An arginine on a helix of the target, a DUF2255 family protein, stands out at this binding site, which also offers further arginines, several prolines, aromatic side chains and a hydrophobic stretch of strand. The binder is a 69-residue minibinder. All structures and binding effects here are computed predictions, and none comes from experiment.

Target sequence: MTPTTSPGTPTPPQRDGAAAGAGWSSTDLDRLGSAGELRIASRRADGSLRPFVIIWVTRVDDAIYVRSAHGVDNPWYRRALASGRGRISAGGVERDVRFEVPDASVHEAIDTASHAKYDRYGPGPVGAITGPHAWPATLRLVRGGLVD

Starting binder: QDYNFSKETLEAFDRLKELAENTEDPASEDEIDEAWAAFQEAASKDPNGFYGPLMEKAYSFYKKLLKRR

The predicted pose of the binder on its target:
Amino acid sequence: MTPTTSPGTPTPPQRDGAAAGAGWSSTDLDRLGSAGELRIASRRADGSLRPFVIIWVTRVDDAIYVRSAHGVDNPWYRRALASGRGRISAGGVERDVRFEVPDASVHEAIDTASHAKYDRYGPGPVGAITGPHAWPATLRLVRGGLVD
Amino acid sequence: QDYNFSKETLEAFDRLKELAENTEDPASEDEIDEAWAAFQEAASKDPNGFYGPLMEKAYSFYKKLLKRR
């Protein structure tokens, strides 16, 4: 009596490449979601961090997202996408992260949350990171750790 | 300019501009990145620095500097 599959349990092979602690803690989510700015840095090939740059950060559900206000050619975005790894600091949370391209279905939720969080700064700055023109320059921050 | 920028923000902006305008002794990538980080840190403490047109000008210098390297 040993069924090999169970309902509700993930059955697709989950790669061990998911970072240790793949989900954010509820405390980290609250702090990152409330933080006004986030410091972000990508890692170089030798493992050293580039200097932090300061950007906005948006929480949707149990995930954390960032966007480039200057499109996909912005150096911090290109370097983060290319290396896939870095570090963030916001709201008292400092964590190693991986950078992933988000699911395409999430962009309108990110727009809504970004407006709710940042509209107080006027339509110019929030307009730079919301709407279809901004969607291509989005990364999901995944709580980092060893890969593989 | 009628924005109320802090001394620290203006000094950090001027450093980016100085690096971008010095074509005879190009800054290293590390010098460029450190100058950019210093500007963002100063501007983040300044009511008009991070969320205004000075940031756009500073970013333009930063991007040009990185293209040369």

Each variant is compared with the baseline, the best design so far, which at first is the starting binder. Mutations always refer to the binder.

Following Glu41Asp, the complex shows improved predicted binding, and this variant becomes the baseline. On helix 2, Glu41 forms a salt bridge with target Arg39, whereas the shorter aspartate only grazes target Ile54. These contacts do not explain the gain.

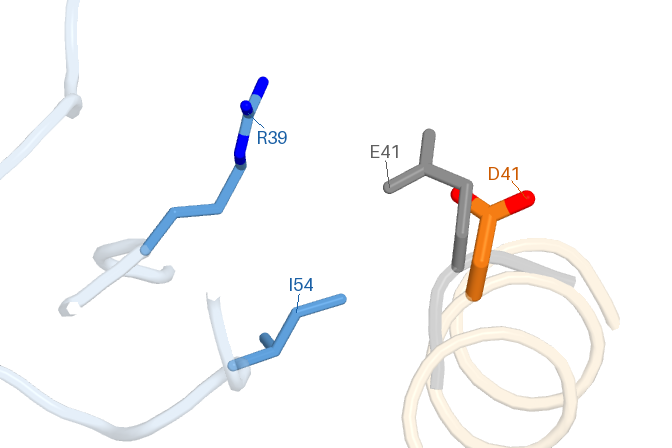
Glu41Asp, with the old side chain in gray, the new one in orange, and target Arg39 and Ile54 in blue. These views use one predicted model apiece and draw its polar contacts as dashes; some don't hold up in repeat predictions, and the text doesn't count them.

With Lys63Leu, the modelled interaction is essentially undisturbed, and the baseline stays. This helix 3 side chain trades contact with target Pro75 for target His70. Binder Phe50 and Tyr51 gain packing against target Glu37 while binder Tyr62 leaves Pro75, so gains and losses may cancel.

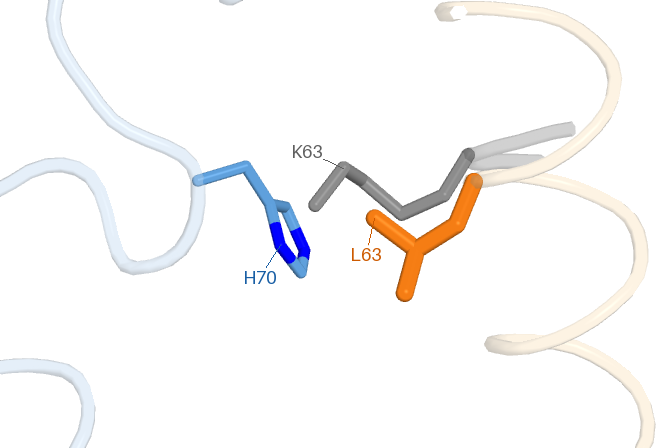
Lys63Leu beside target His70, with the old binder laid onto the new pose.

The computed verdict on Glu29Phe, Phe50Arg, Glu56Lys and Tyr59Leu together: greatly worsened binding. In the baseline, Glu29 pairs with target Arg50 and Arg79, Phe50 rests on target Ile54, Glu56 hydrogen-bonds to target His70, and Tyr59 lies against target His70, Asn74 and Pro75. The variant cannot be placed reliably, and no single mutation can be blamed.

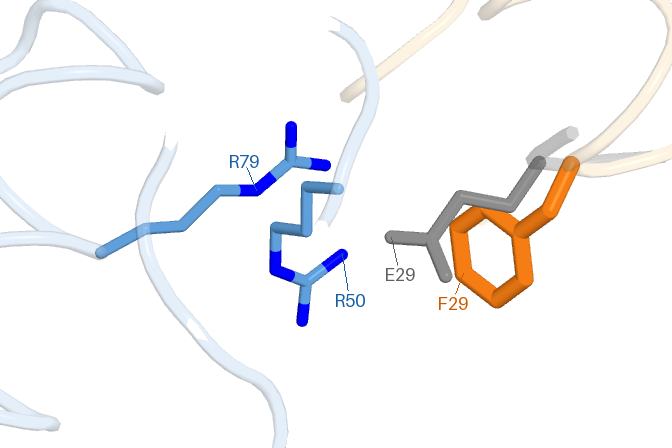
Glu29Phe near target Arg50 and Arg79, with the variant laid onto the earlier pose.

Following Tyr51Ile, predicted binding is severely impaired. From a binder loop, Tyr51 hydrogen-bonds to target Trp56 and packs against both it and target Tyr121. Isoleucine has neither ring nor hydroxyl and finds no stable contact, although binder Phe50 now reaches Trp56.

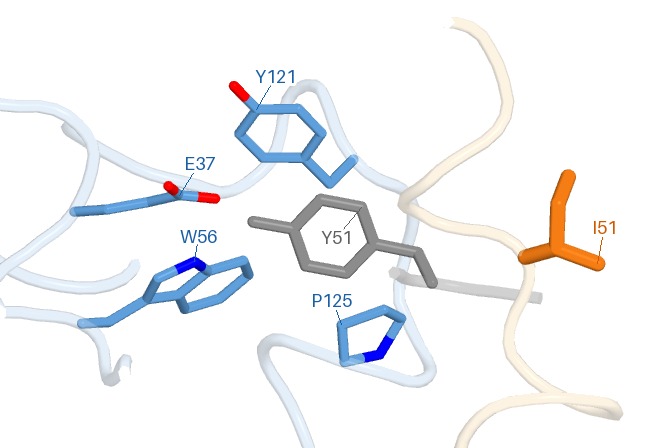
Tyr51Ile with target Glu37, Trp56, Tyr121 and Pro125.

Due to Tyr51Val, the modelled interaction is undermined. The small, branched valine likewise gives up the contacts with target Trp56 and Tyr121 and makes no lasting ones of its own. The contacts leave open why it costs less than isoleucine.

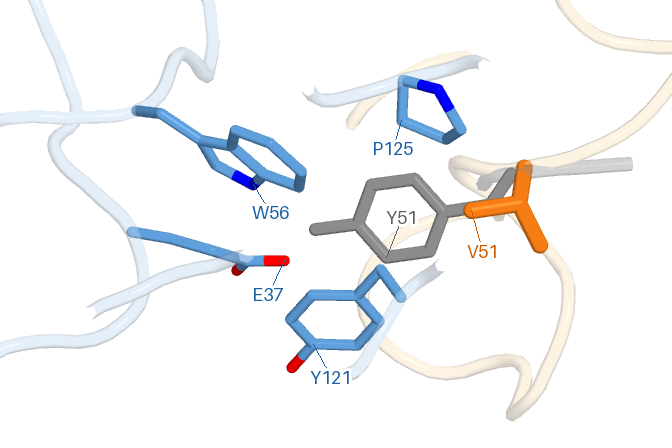
Tyr51Val with target Glu37, Trp56, Tyr121 and Pro125.

The predicted verdict on Tyr51Asp: binding is about steady, and the baseline keeps its tyrosine. Aspartate also loses hold of target Trp56 and Tyr121, and binder Phe50 comes away from target Ile54. Losing the tyrosine's contacts therefore cannot by itself explain the isoleucine and valine results.

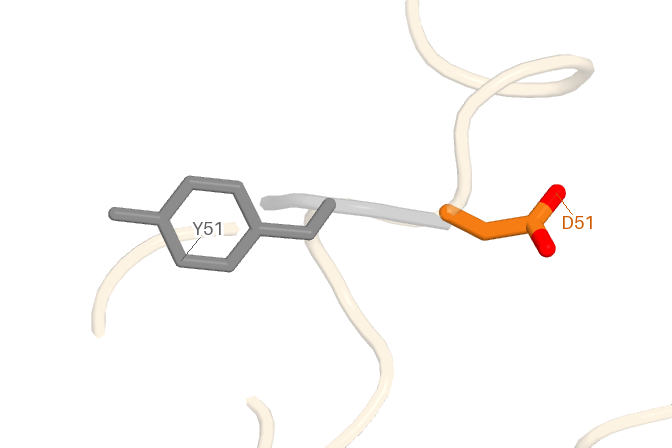
Tyr51Asp, with the old binder laid onto the new pose and no target residue near enough to draw.

Following Tyr62Met, computed binding is about unchanged, so the mutation is not kept. On helix 3, Tyr62 packs against target Pro75 and hydrogen-bonds to target Arg79; methionine meets target His70 in a shifted pose. Among other changes, binder Asp30 swaps target Arg44 for Arg79, and binder Glu29 picks up target Arg78. The many arginines seem to offer alternative pairings of similar worth.

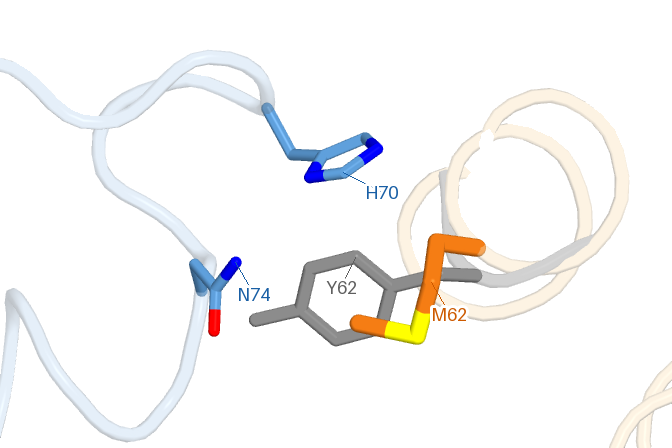
Tyr62Met near target His70 and Asn74, with the old binder laid onto the new pose.

Due to Gln40Tyr, the predicted interaction is badly undermined. Gln40, on helix 2, lies against target Val53 and Ile54 and hydrogen-bonds to the Ile54 backbone. The variant has no dependable pose, plausibly because a bulky ring cannot reproduce the amide's fit against the strand.

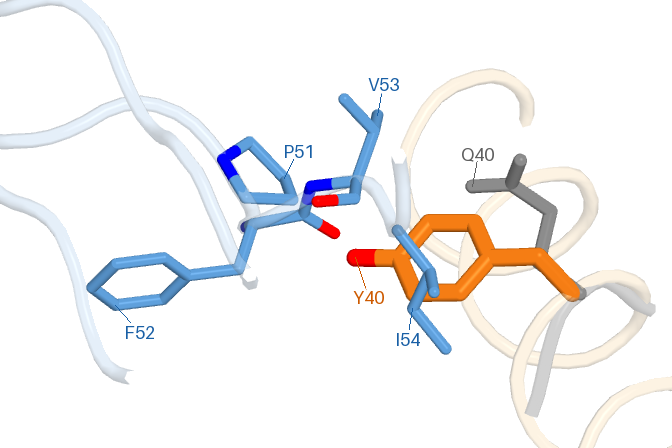
Gln40Tyr near target Pro51, Phe52, Val53 and Ile54, with the variant laid onto the earlier pose.

The modelled verdict on Asp33Glu: improved binding, and a new baseline. Asp33, on helix 2, touches target Pro51 and pairs with target Arg79. Glutamate, one methylene longer, packs and forms salt bridges with both target Arg50 and Arg79, so its reach may be what helps. The pose also shifts: binder Glu29 gains contacts with target Pro75, Arg78 and Arg79, while binder Asp30 loses target Arg44 and binder Tyr62 loses Pro75.

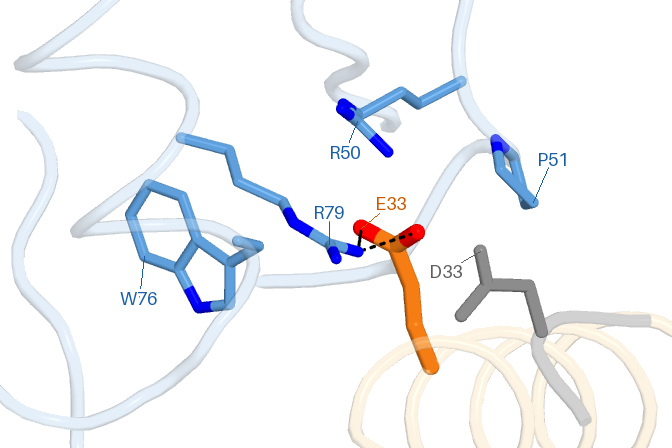
Asp33Glu with target Arg50, Pro51, Trp76 and Arg79.

Following Asp30Leu, Ala37Arg, Asp41Leu and Ser44Arg, all on helix 2, predicted binding is greatly impaired. In the baseline, Asp30 pairs with target Arg50 and Arg79, and Ala37 skims target residues 51 to 53. Asp41 now forms a salt bridge with target Arg39, to which Ser44 hydrogen-bonds. No reliable pose remains. Removing acids and adding arginines probably suits this positive surface poorly, though the individual effects cannot be separated.

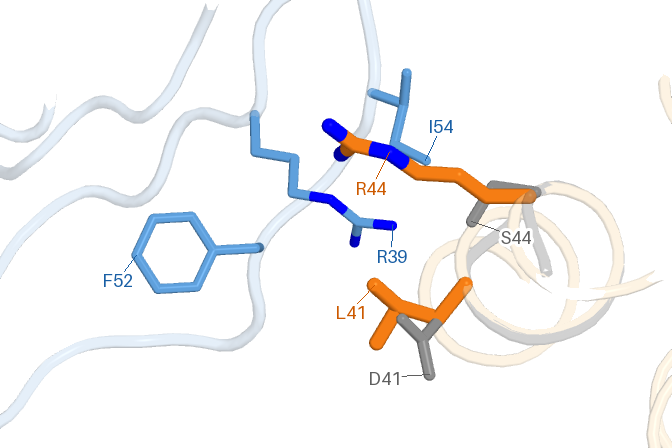
Ser44Arg and Asp41Leu near target Arg39, Phe52 and Ile54, with the variant laid onto the earlier pose.

Due to Gln40Asn, the computed interaction is severely weakened. Asparagine keeps the amide but loses the packing and backbone hydrogen bond with target Ile54. The pose shifts, parting binder Asp41 from target Arg39 and binder Tyr51 from target Glu37 and Trp56. Together with Gln40Tyr, this suggests that the strand needs glutamine's particular length and shape, since a backbone partner has little freedom to move.

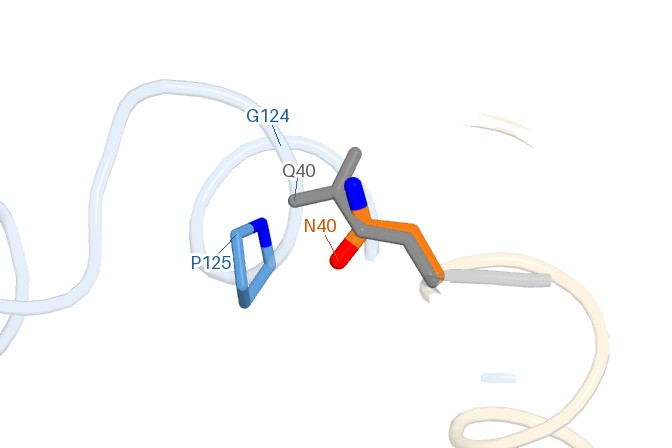
Gln40Asn near target Gly124 and Pro125, with the old binder laid onto the new pose.

The predicted verdict on Ala37Gly: much worse binding. Alanine only brushes target Pro51, Phe52 and Val53, and glycine still brushes the latter two, but binder Tyr51 loses its packing against target Glu37 and its hydrogen bond to target Trp56. Glycine's flexibility may loosen helix 2, a cost that direct contacts would understate.

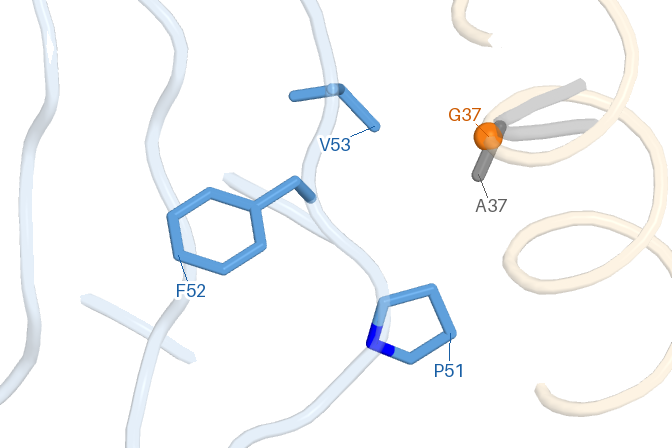
Ala37Gly with target Pro51, Phe52 and Val53.

Following Asp41Pro, modelled binding is sharply impaired. The salt bridge with target Arg39 gives way to glancing contact with it and with target Phe52 and Ile54. New packing elsewhere, including binder Trp36 on target Val53, does not compensate. Proline lacks both the charge and a backbone amide hydrogen, so it may also distort the helix.

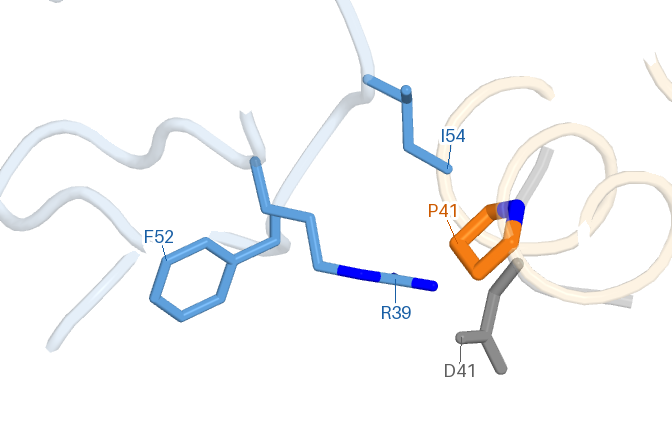
Asp41Pro with target Arg39, Phe52 and Ile54.

Due to Glu29Arg, Asp30Ile, Glu33Leu and Tyr59Phe, the predicted interaction is heavily undermined. Between them, the original acids pair with target Arg50, Arg78 and Arg79, while Tyr59 rests on target His70. The variant cannot be positioned with confidence. Loss of charge complementarity is a likely cause, but no mutation is tested alone.

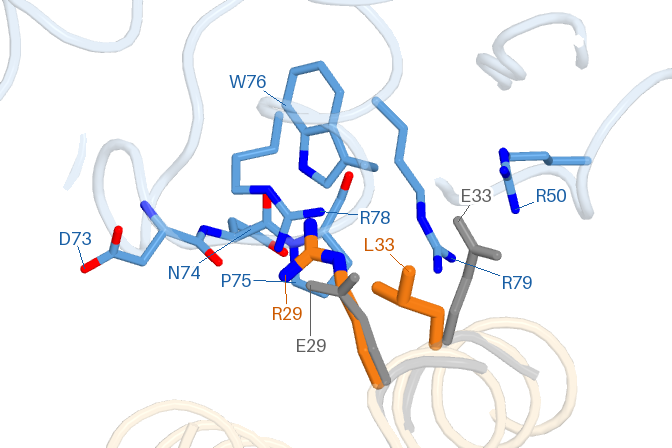
Glu33Leu and Glu29Arg near target Arg50, Pro75, Arg78 and Arg79, with the variant laid onto the earlier pose.

The computed verdict on Lys63Ile: improved binding, and the mutation joins the baseline. Lysine scarcely reaches target His70, whereas isoleucine packs against it as binder Tyr59 and Tyr62 lose that contact. Binder Gln40 also regains target Val53. The new packing may help, but leucine reached His70 in an earlier baseline without benefit, so shape or context probably matters beyond hydrophobicity.

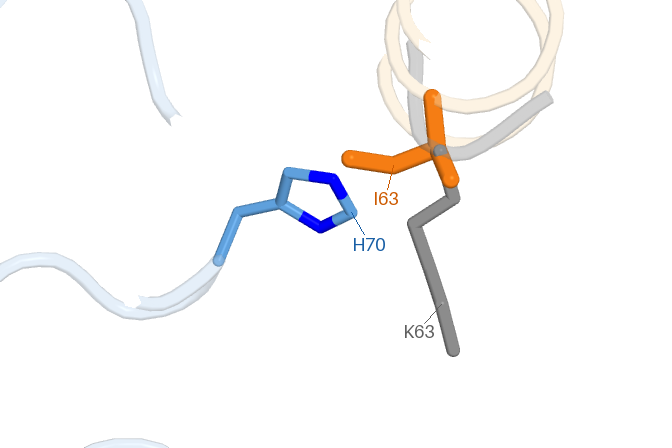
Lys63Ile beside target His70.

Following Tyr51Ile on this newer baseline, predicted binding is again severely impaired. Here the tyrosine hydrogen-bonds to target Glu37 and Trp56 and packs against them and target Tyr121. Isoleucine holds no consistent contact, and binder Phe50 loses target Glu37 and Ile54, although binder Tyr59 returns to target His70.

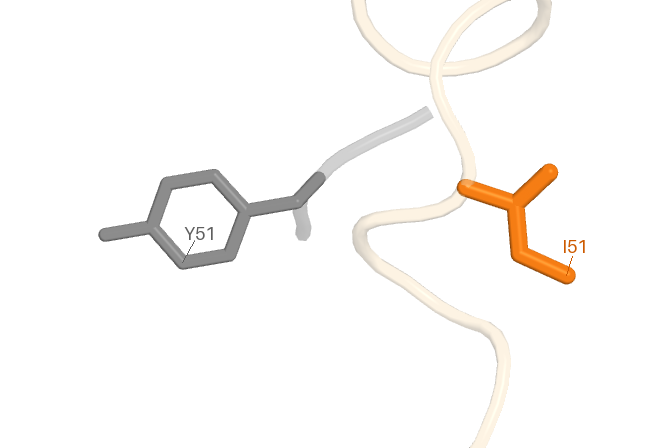
Tyr51Ile, with the old binder laid onto the new pose and no target residue near enough to draw.

Due to Glu33Asp, Asp41Glu, Phe50Leu and Tyr51Ile together, the modelled interaction is reinforced, and this variant becomes the baseline. In a shifted pose, Asp33 pairs with target Arg50 as well as Arg79, and packs against target Pro51 in place of Pro75 and Arg79. Glu41 keeps the salt bridge to target Arg39, and binder Asp30 recovers target Arg44. Leu50 retains target Ile54 but not Glu37, while Ile51 gives up the tyrosine's hydrogen bonds and settles against target Tyr121 and Pro125. The smaller neighbor or the altered pose may let isoleucine fit where alone it could not, but the credit belongs to the combination.

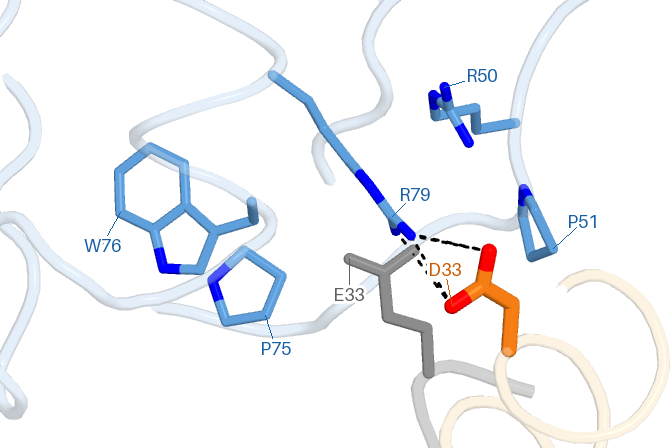
Glu33Asp with target Arg50, Pro51, Pro75, Trp76 and Arg79.

This last variant is the best overall, with a confidently modelled interface and far better predicted binding than the start. Positions 33 and 41 have reverted, leaving Phe50Leu, Tyr51Ile and Lys63Ile as the net changes.

Final binder: QDYNFSKETLEAFDRLKELAENTEDPASEDEIDEAWAAFQEAASKDPNGLIGPLMEKAYSFYIKLLKRR

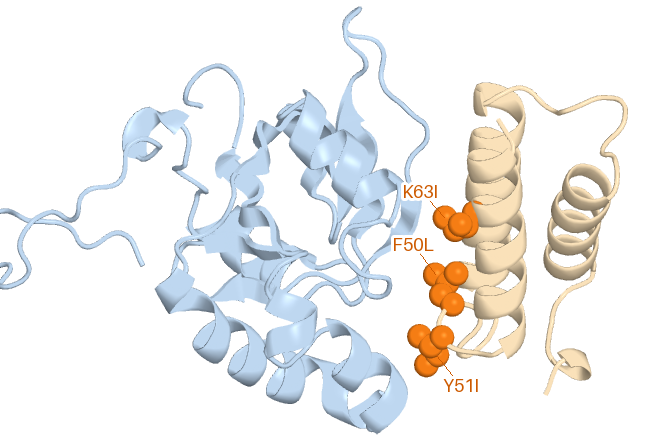
The final complex, with the target in pale blue, the binder in pale orange, and side chains that differ from the start as orange spheres.

The predictions favor a binder with an acidic face on helix 2: Glu29 and Asp33 for target Arg50 and Arg79, Asp30 for target Arg44, and Glu41 for target Arg39. At positions 33 and 41 either acid can serve, depending on the rest of the design. They also favor glutamine at 40, reaching the backbone of target Ile54, and alanine over glycine at 37.

In the binder loop, the favored design sets Leu50 on target Ile54 and Ile51 on target Tyr121 and Pro125, though with Phe50 present tyrosine fares better at 51 than isoleucine or valine. On helix 3, Met55, Tyr59, Tyr62, Ile63 and Leu66 supply nonpolar and aromatic packing around target His70, Asn74 and Pro75, and binder Glu56 hydrogen-bonds to His70. The predictions argue against shortening or enlarging Gln40, putting glycine at 37 or proline at 41, introducing Ile51 on its own, and replacing groups of interface acids with hydrophobic or positive residues.